The target is a helix-turn-helix domain-containing protein from Anaerotignum.

Target sequence: MFVFVLLYLAQQEQAHKKVFQKDLEQEFQISKATVSRMLSRMEKKNLVRRKGNGEDARFKWIIMTAYSRKMIPDLKKAEEQLECTVLDGFSKKDKDVLLSCIAKMEHNLLKSNK

Starting binder sequence: SKYPRTAEAIYNIGLALVEAAPEEAGSEHPEDDYEEGEQYLKASAKKYSSSEDGVIKLLLISLKLYLSIKIFN

Backbone model:
């Protein structure tokens, strides 16, 4: 999950947008409690920090640390390599066959599951 | 949606990956890694069940969640 959050923060920063905890809840459809724990774990790993005035975490925005900013090019490369590796050699016809096979497996599960 | 059963099958595969990855990586908080991944997979399965490209994206999301857990543990 951390990769998705870091790449989202990088994208929003490039668009000059502040990211609040509520924005992560909405973008990823993850509960408030789960996002709060996730952000705390990311802070402990020095991946993000909170910025802003006051004590209320809802009004602080999330930013990348210098450490995680340096990771962004490598994370993008890893994501691109995963997509290329998994789909390497797959034509549109091959993808259609894969989806047909998945649908057939689903049909067999429904037939055996009553 | 056009692919509700296919999306459900991919979702279950993704859950198995997200459940296995924290233990394989020696995560300090495997329950939190699982909870984060599970919630995002559930939302993604609902969002991406309407097209061929959508269910392929759901599969890639599953693999990226697995990768993310491995990278940061």

All structures and effects on binding described here are computed, and none has been tested by experiment.

## Mutant 1

I10M+L65D is disfavored by the calculation. Binder Leu65, in helix 3, lies against target Met1 and Phe4. Asp65 still touches Phe4 and hydrogen-bonds to the Met1 backbone, but puts a charge in a hydrophobic patch, probably at a cost. Position 10 only grazes target Ile102 with either side chain. The starting design remains the baseline.

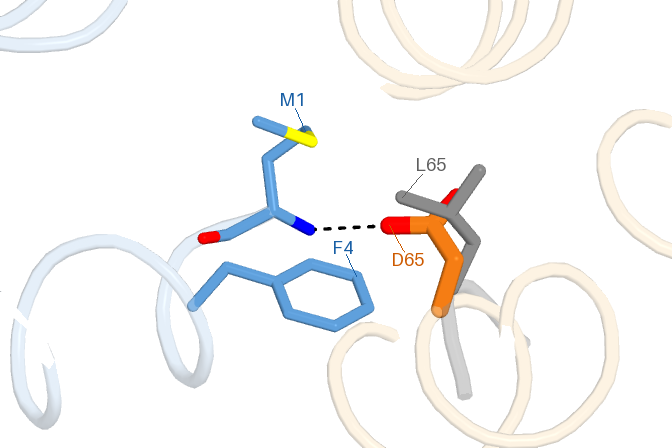
L65D beside target Met1 and Phe4, with the old side chain in gray, the new one in orange and target residues in blue. The close-ups each come from a single predicted structure, whose polar contacts are dashed; the text counts only contacts that most of the models share.

## Mutant 2

With N12H+V55N, the modelled interface improves. The substituted residues do not explain why: binder position 12 has no lasting target contact before or after, and Asn55 rests on target Leu99 as valine did. The gains appear elsewhere in helix 1, where binder Lys2 forms a salt bridge with target Asp96 and binder Ala9 meets target Ile102 and Glu106. Both substitutions enter the baseline.

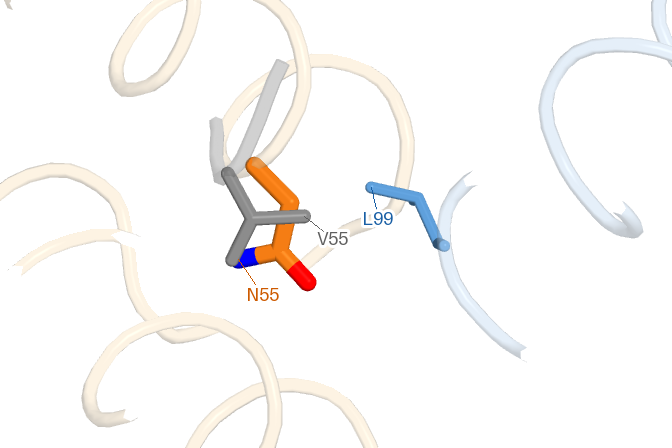
V55N beside target Leu99.

## Mutant 3

Q39G+N55V+I56M is predicted to be strongly deleterious. Binder Gln39, in helix 2, lies against target Ile30 and Thr34 and hydrogen-bonds to Thr34 and the Ser31 backbone. Glycine loses these bonds and favors helices poorly, making it the likeliest cause. Binder Val55 keeps the contact with target Leu99, and Met56 extends to target Leu87. The baseline is unchanged.

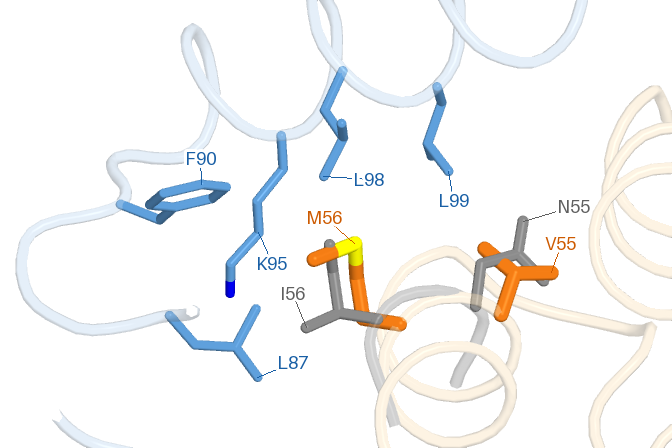
I56M and N55V near target Leu87, Lys95 and Leu99.

## Mutant 4

The modelled interaction gets much weaker with L60I+K64S+F72L. Binder Phe72, at the end of helix 3, sits among target Phe2, Val3, Leu6, Leu47, Met71 and Leu75, whereas the smaller leucine reaches only Phe2 and Val3. Ser64 gives up the lysine's salt bridges to target Glu79 and Glu83 and its packing against Leu82. Ile60 keeps the leucine's partners. Lost hydrophobic burial probably matters, though no substitution is isolated. None is kept.

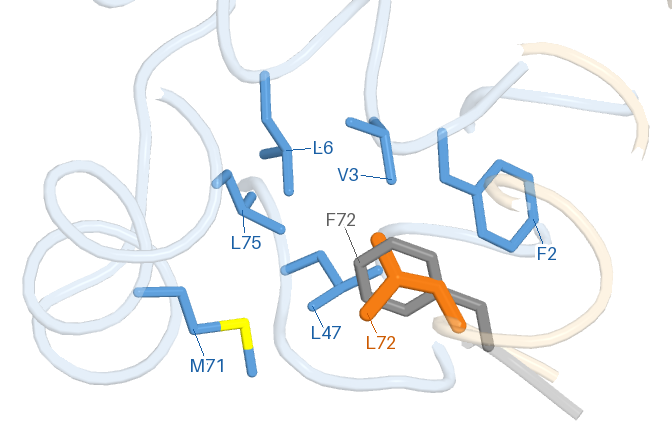
F72L among target Phe2, Val3, Leu6, Leu47, Met71 and Leu75.

## Mutant 5

For D32F+E35K+L65H, the modelled interface deteriorates. Binder Asp32 and Glu35, in helix 2, both form salt bridges with target Arg37. Phe32 offers only packing against Arg37 and Arg41, while Lys35 brings a like charge near Arg37. His65 trades packing on target Met1 and Phe4 for a hydrogen bond to the Met1 backbone. Either the charge mismatch or the lost packing could be responsible, and the baseline stands.

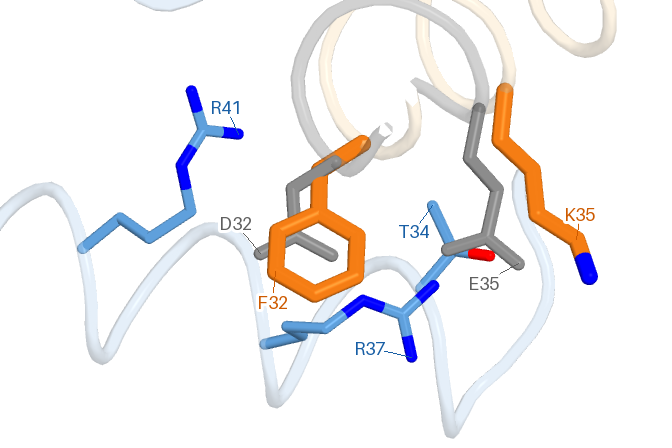
D32F and E35K near target Thr34, Arg37 and Arg41.

## Mutant 6

E8R+D32L is predicted to be neutral. In binder helix 1, Arg8 replaces a repulsion from target Glu106 with a salt bridge. Binder Leu32 still touches target Arg41 but cannot pair with Arg37. The gain and loss may cancel, or both may be small. Neither substitution is carried forward.

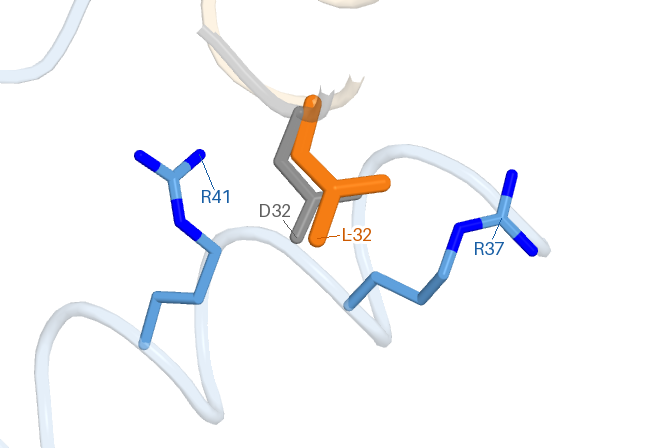
D32L beside target Arg37 and Arg41.

## Mutant 7

E8N+E52H leaves the modelled interaction about as strong as before. Binder Glu8 and Glu52 lie near target Glu106 and Asp96, respectively, and each replacement turns that repulsion into a hydrogen bond. However, binder Lys2 loses its salt bridge to Asp96, which may offset the benefit. The baseline stays the same.

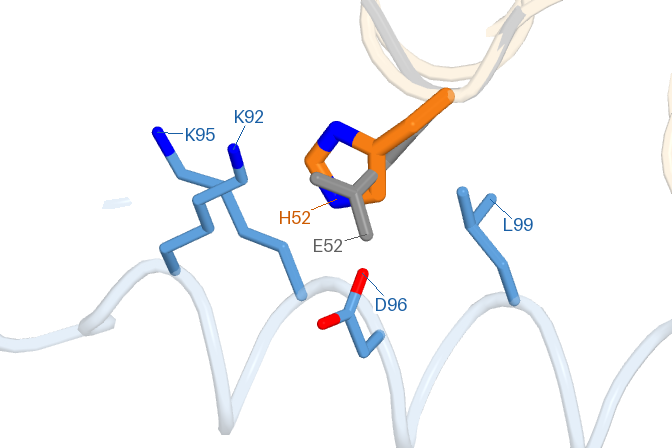
E52H near target Lys92, Lys95, Asp96 and Leu99.

## Mutant 8

The calculation strongly disfavors Y40F+E52K+K64L. No reliable bound arrangement emerges, so the new contacts cannot be read. In the baseline, binder Tyr40 lies against target Met1, Phe4, Phe28 and Ile30, Glu52 is near target Asp96 and Leu99, and Lys64 pairs with target Glu79 and Glu83. The result cannot be assigned to any one change, and all are discarded.

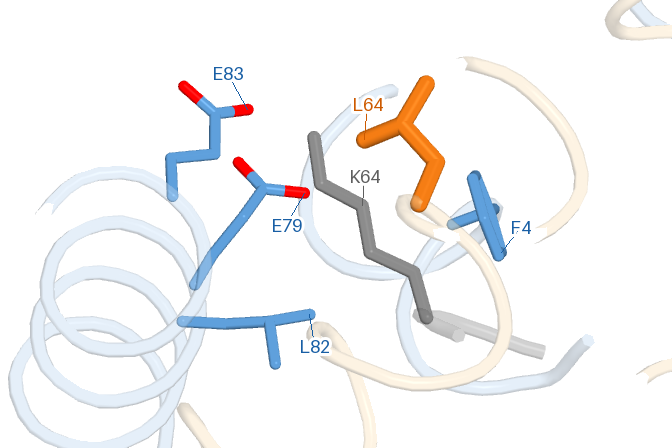
K64L, overlaid on the earlier design's pose, near target Phe4, Glu79, Leu82 and Glu83.

## Mutant 9

K2E+S68E makes the modelled interaction much weaker. Reversing the charge of binder Lys2 removes its salt bridge to target Asp96 and its hydrogen bond to target Ser100. Binder Ser68 hydrogen-bonds to the backbone of target Met1, Phe2 and Val3. Glu68 preserves this bonding, but its bulk and charge may fit poorly, and nearby binder Ile71 and Phe72 lose some packing. The baseline is retained.

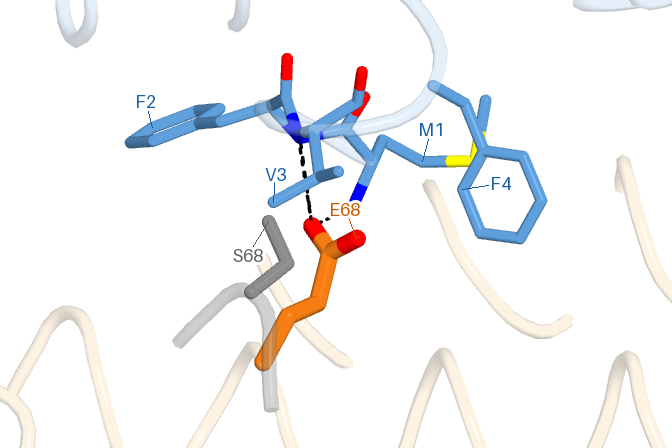
S68E beside target Met1, Phe2, Val3 and Phe4.

## Mutant 10

L59F+K64L is predicted to be beneficial. In binder helix 3, Leu59 hardly reaches target Leu98, whereas the larger Phe59 settles against Ile102. Leu64 surrenders the salt bridges to target Glu79 and Glu83 but nestles among Val3, Phe4 and Leu82. Binder His12 also gains a hydrogen bond to target Glu106, and binder Ile13 meets target Met105.

Better hydrophobic fit plausibly outweighs the lost charge pairs. K64L also appears in mutant 8, so it does not by itself doom a design. This mutant becomes the baseline.

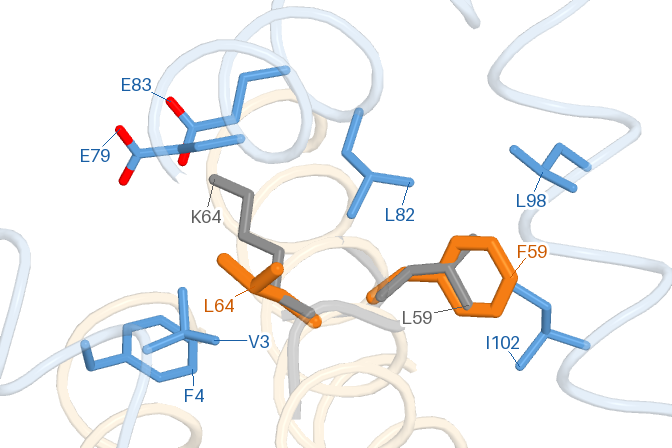
K64L and L59F near target Val3, Phe4, Leu82 and Ile102.

## Mutant 11

Y40F+E52P is disfavored by the calculation. Binder Phe40 keeps the tyrosine's contacts with target Met1, Phe4 and Phe28. Pro52 loses the glutamate's current salt bridge to target Lys92 and its packing against Lys95, and may also disturb helix 3. The contacts therefore point to the proline. The baseline does not change.

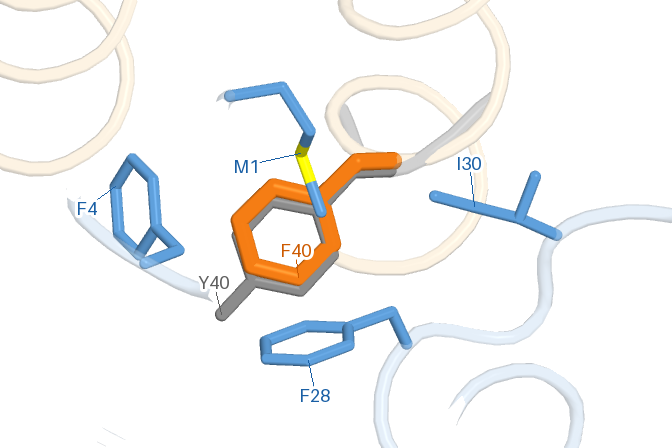
Y40F beside target Met1, Phe4, Phe28 and Ile30.

## Mutant 12

The predicted effect of I13L+Y40F is neutral. Binder Ile13 rests on target Met105 and Glu106, while leucine only brushes Ile102 and Met105. Binder Phe40 holds its hydrophobic partners and adds target Ile30. The tyrosine hydroxyl thus seems dispensable, which strengthens the case against proline in mutant 11. Neither substitution is adopted here.

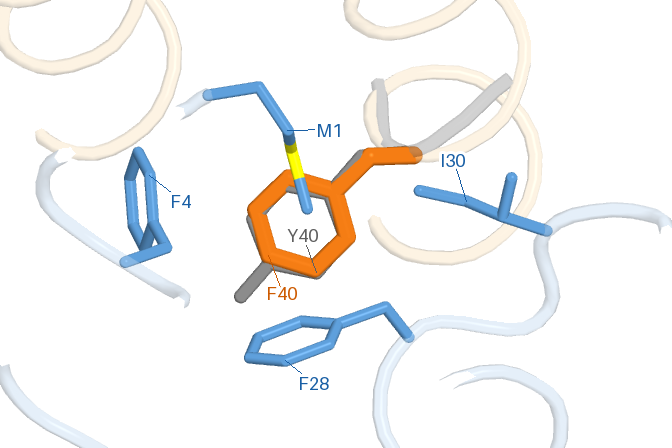
Y40F with target Met1, Phe4, Phe28 and Ile30.

## Mutant 13

E36D+L64F is strongly disfavored by the calculation, which finds no dependable binding pose. Binder Glu36 spans target Met1, Thr34 and Met38 and forms a salt bridge with Arg41, and aspartate may be too short to do the same. Phenylalanine may be too large for the space binder Leu64 fills among target Val3, Phe4 and Leu82. Both explanations are tentative, and the baseline stands.

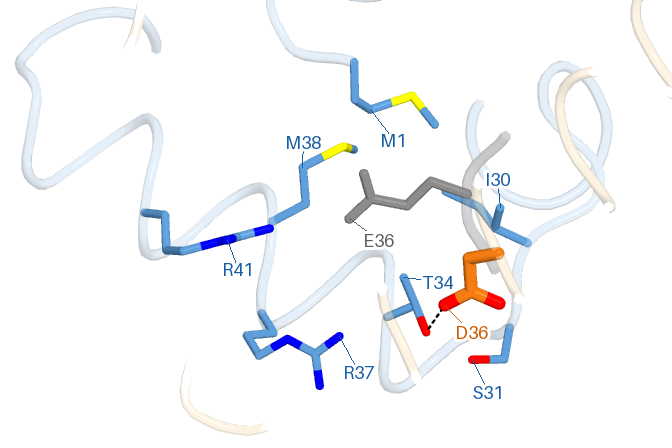
E36D near target Met1, Thr34, Met38 and Arg41.

## Mutant 14

D33E+Y40F+G54E is predicted to be highly deleterious, and the binder's placement becomes uncertain. In the baseline, binder Asp33 pairs with target Arg41, Tyr40 lies in the patch around target Phe4, and Gly54 in helix 3 has no stable target contact. The first two changes are chemically conservative, and the contacts offer no explanation. The mutant is set aside.

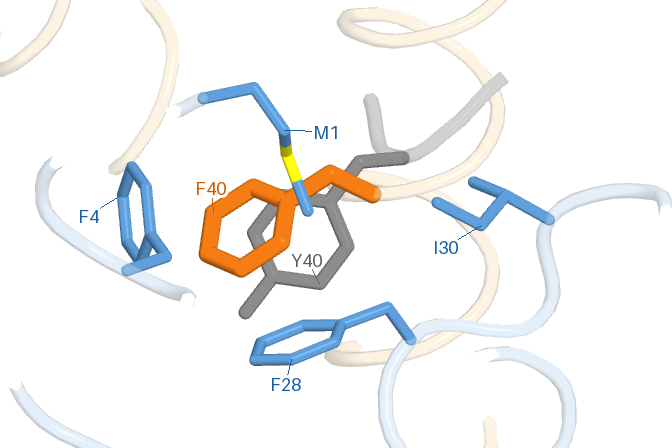
Y40F, overlaid on the earlier design's pose, near target Met1, Phe4, Phe28 and Ile30.

## Mutant 15

With D33E+Y40F+A45K, the modelled interaction gets stronger. Binder Glu33 keeps the salt bridge to target Arg41, Phe40 keeps its packing on target Met1, Phe4 and Phe28, and position 45 in helix 2 has no persistent target contact as alanine or lysine. The contacts do not account for the gain.

Since D33E and Y40F are shared with mutant 14, G54E becomes the main suspect there, perhaps through the binder's own fold, although a rescue by A45K is possible. All three substitutions in the present mutant join the baseline.

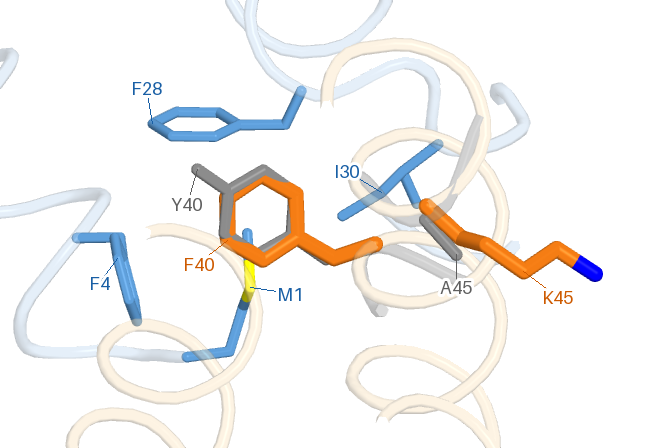
Y40F and A45K, shown with target Met1, Phe4, Phe28 and Ile30.

## Mutant 16

The modelled interface deteriorates sharply with I61R+S68M, leaving no trustworthy pose. Binder Ile61 lies against target Phe4, an unpromising place for a charged arginine. Methionine lacks the hydroxyl of binder Ser68 and may crowd the backbone of target Met1 to Val3. Both larger replacements of Ser68 thus fare badly, though each has a companion substitution. The baseline is kept.

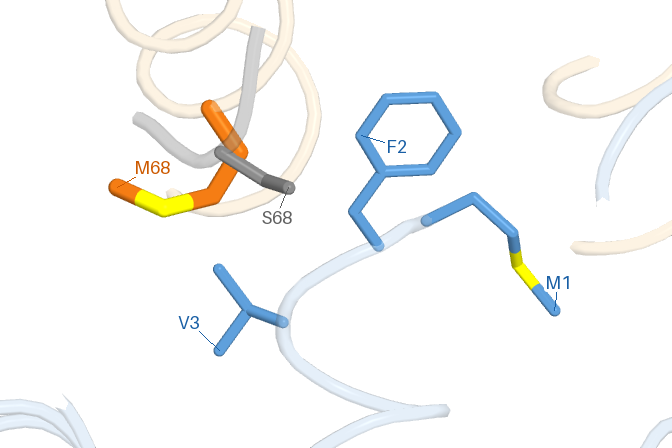
S68M beside target Met1, Phe2 and Val3.

## Mutant 17

D32Q+F40I makes the modelled interaction far weaker. Binder Ile40 touches only target Met1, losing the ring's contacts with Phe4 and Phe28. Binder Gln32 exchanges the salt bridge to target Arg37 for a hydrogen bond to Arg41. Because mutant 6 loses that bridge without a net penalty, the missing aromatic ring is the likelier cause. Neither change is kept.

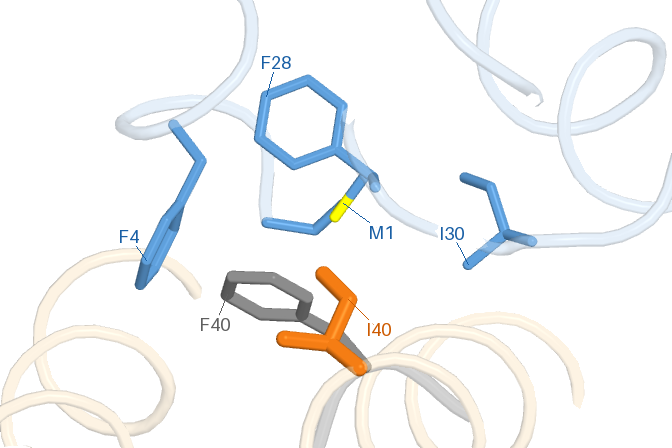
F40I near target Met1, Phe4, Phe28 and Ile30.

## Mutant 18

I10V+N55H is predicted to be neutral. Binder position 10 only skims target Leu99 and Ile102 with either residue, and His55 lies on Leu99 as asparagine does. Elsewhere, binder Tyr3 gains contacts with target Ala103, Lys104 and His107, while binder Thr6 and Glu52 lose some of theirs. The baseline remains in place.

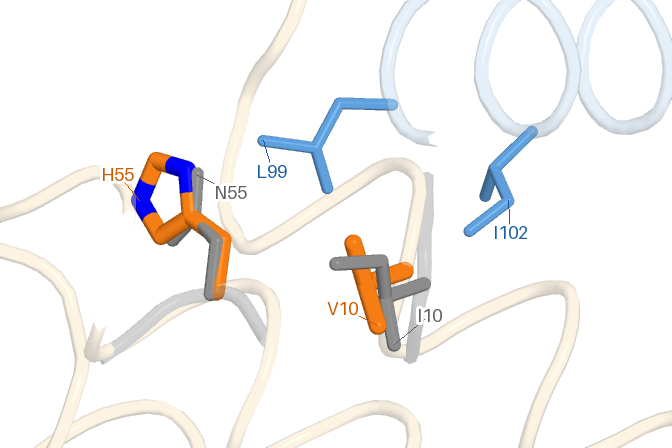
I10V and N55H near target Leu99 and Ile102.

## The resulting design

The best design is mutant 15, which carries N12H+D33E+Y40F+A45K+V55N+L59F+K64L relative to the start. The calculation favors it greatly over the starting binder and models its interface with confidence.

Final binder sequence: SKYPRTAEAIYHIGLALVEAAPEEAGSEHPEDEYEEGEQFLKASKKKYSSSEDGNIKLFLISLLLYLSIKIFN

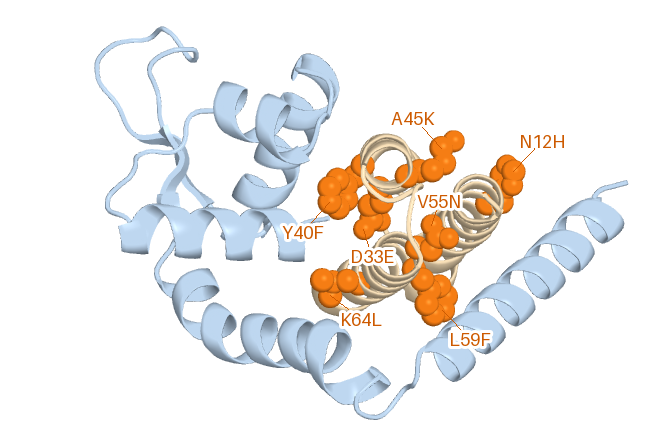
The whole final complex, with the target in pale blue, the binder in pale orange and side chains that differ from the start as orange spheres.

## What the target wants from a binder

The predictions favor hydrophobic coverage of the target's N-terminal residues and their neighbors. This means an aromatic ring at binder position 40 against target Met1, Phe4 and Phe28, and phenylalanine at 72 among target Phe2, Val3, Leu6, Leu47 and Met71. Binder Ile61, Leu64 and Leu65 surround target Phe4, while the small Ser68 hydrogen-bonds to the adjacent backbone. Binder Phe59 extends the packing to target Ile102.

The favored polar contacts are acidic residues at binder positions 32, 33, 35 and 36 facing target Arg37 and Arg41, binder Gln39 bonding to target Ser31 and Thr34, and binder Lys2 and His12 meeting target Asp96 and Glu106. Binder positions 8, 10, 13 and 55 appear more tolerant.

The calculations argue against aliphatic replacements for the rings at binder positions 40 and 72, polar residues at 61 and 65, and larger ones at 68. Charge reversal at 2 or 35, shortening at 36 or 39, proline at 52, glutamate at 54 and phenylalanine at 64 also occur only in disfavored mutants. Since every mutant combines substitutions, these preferences for single positions remain inferences.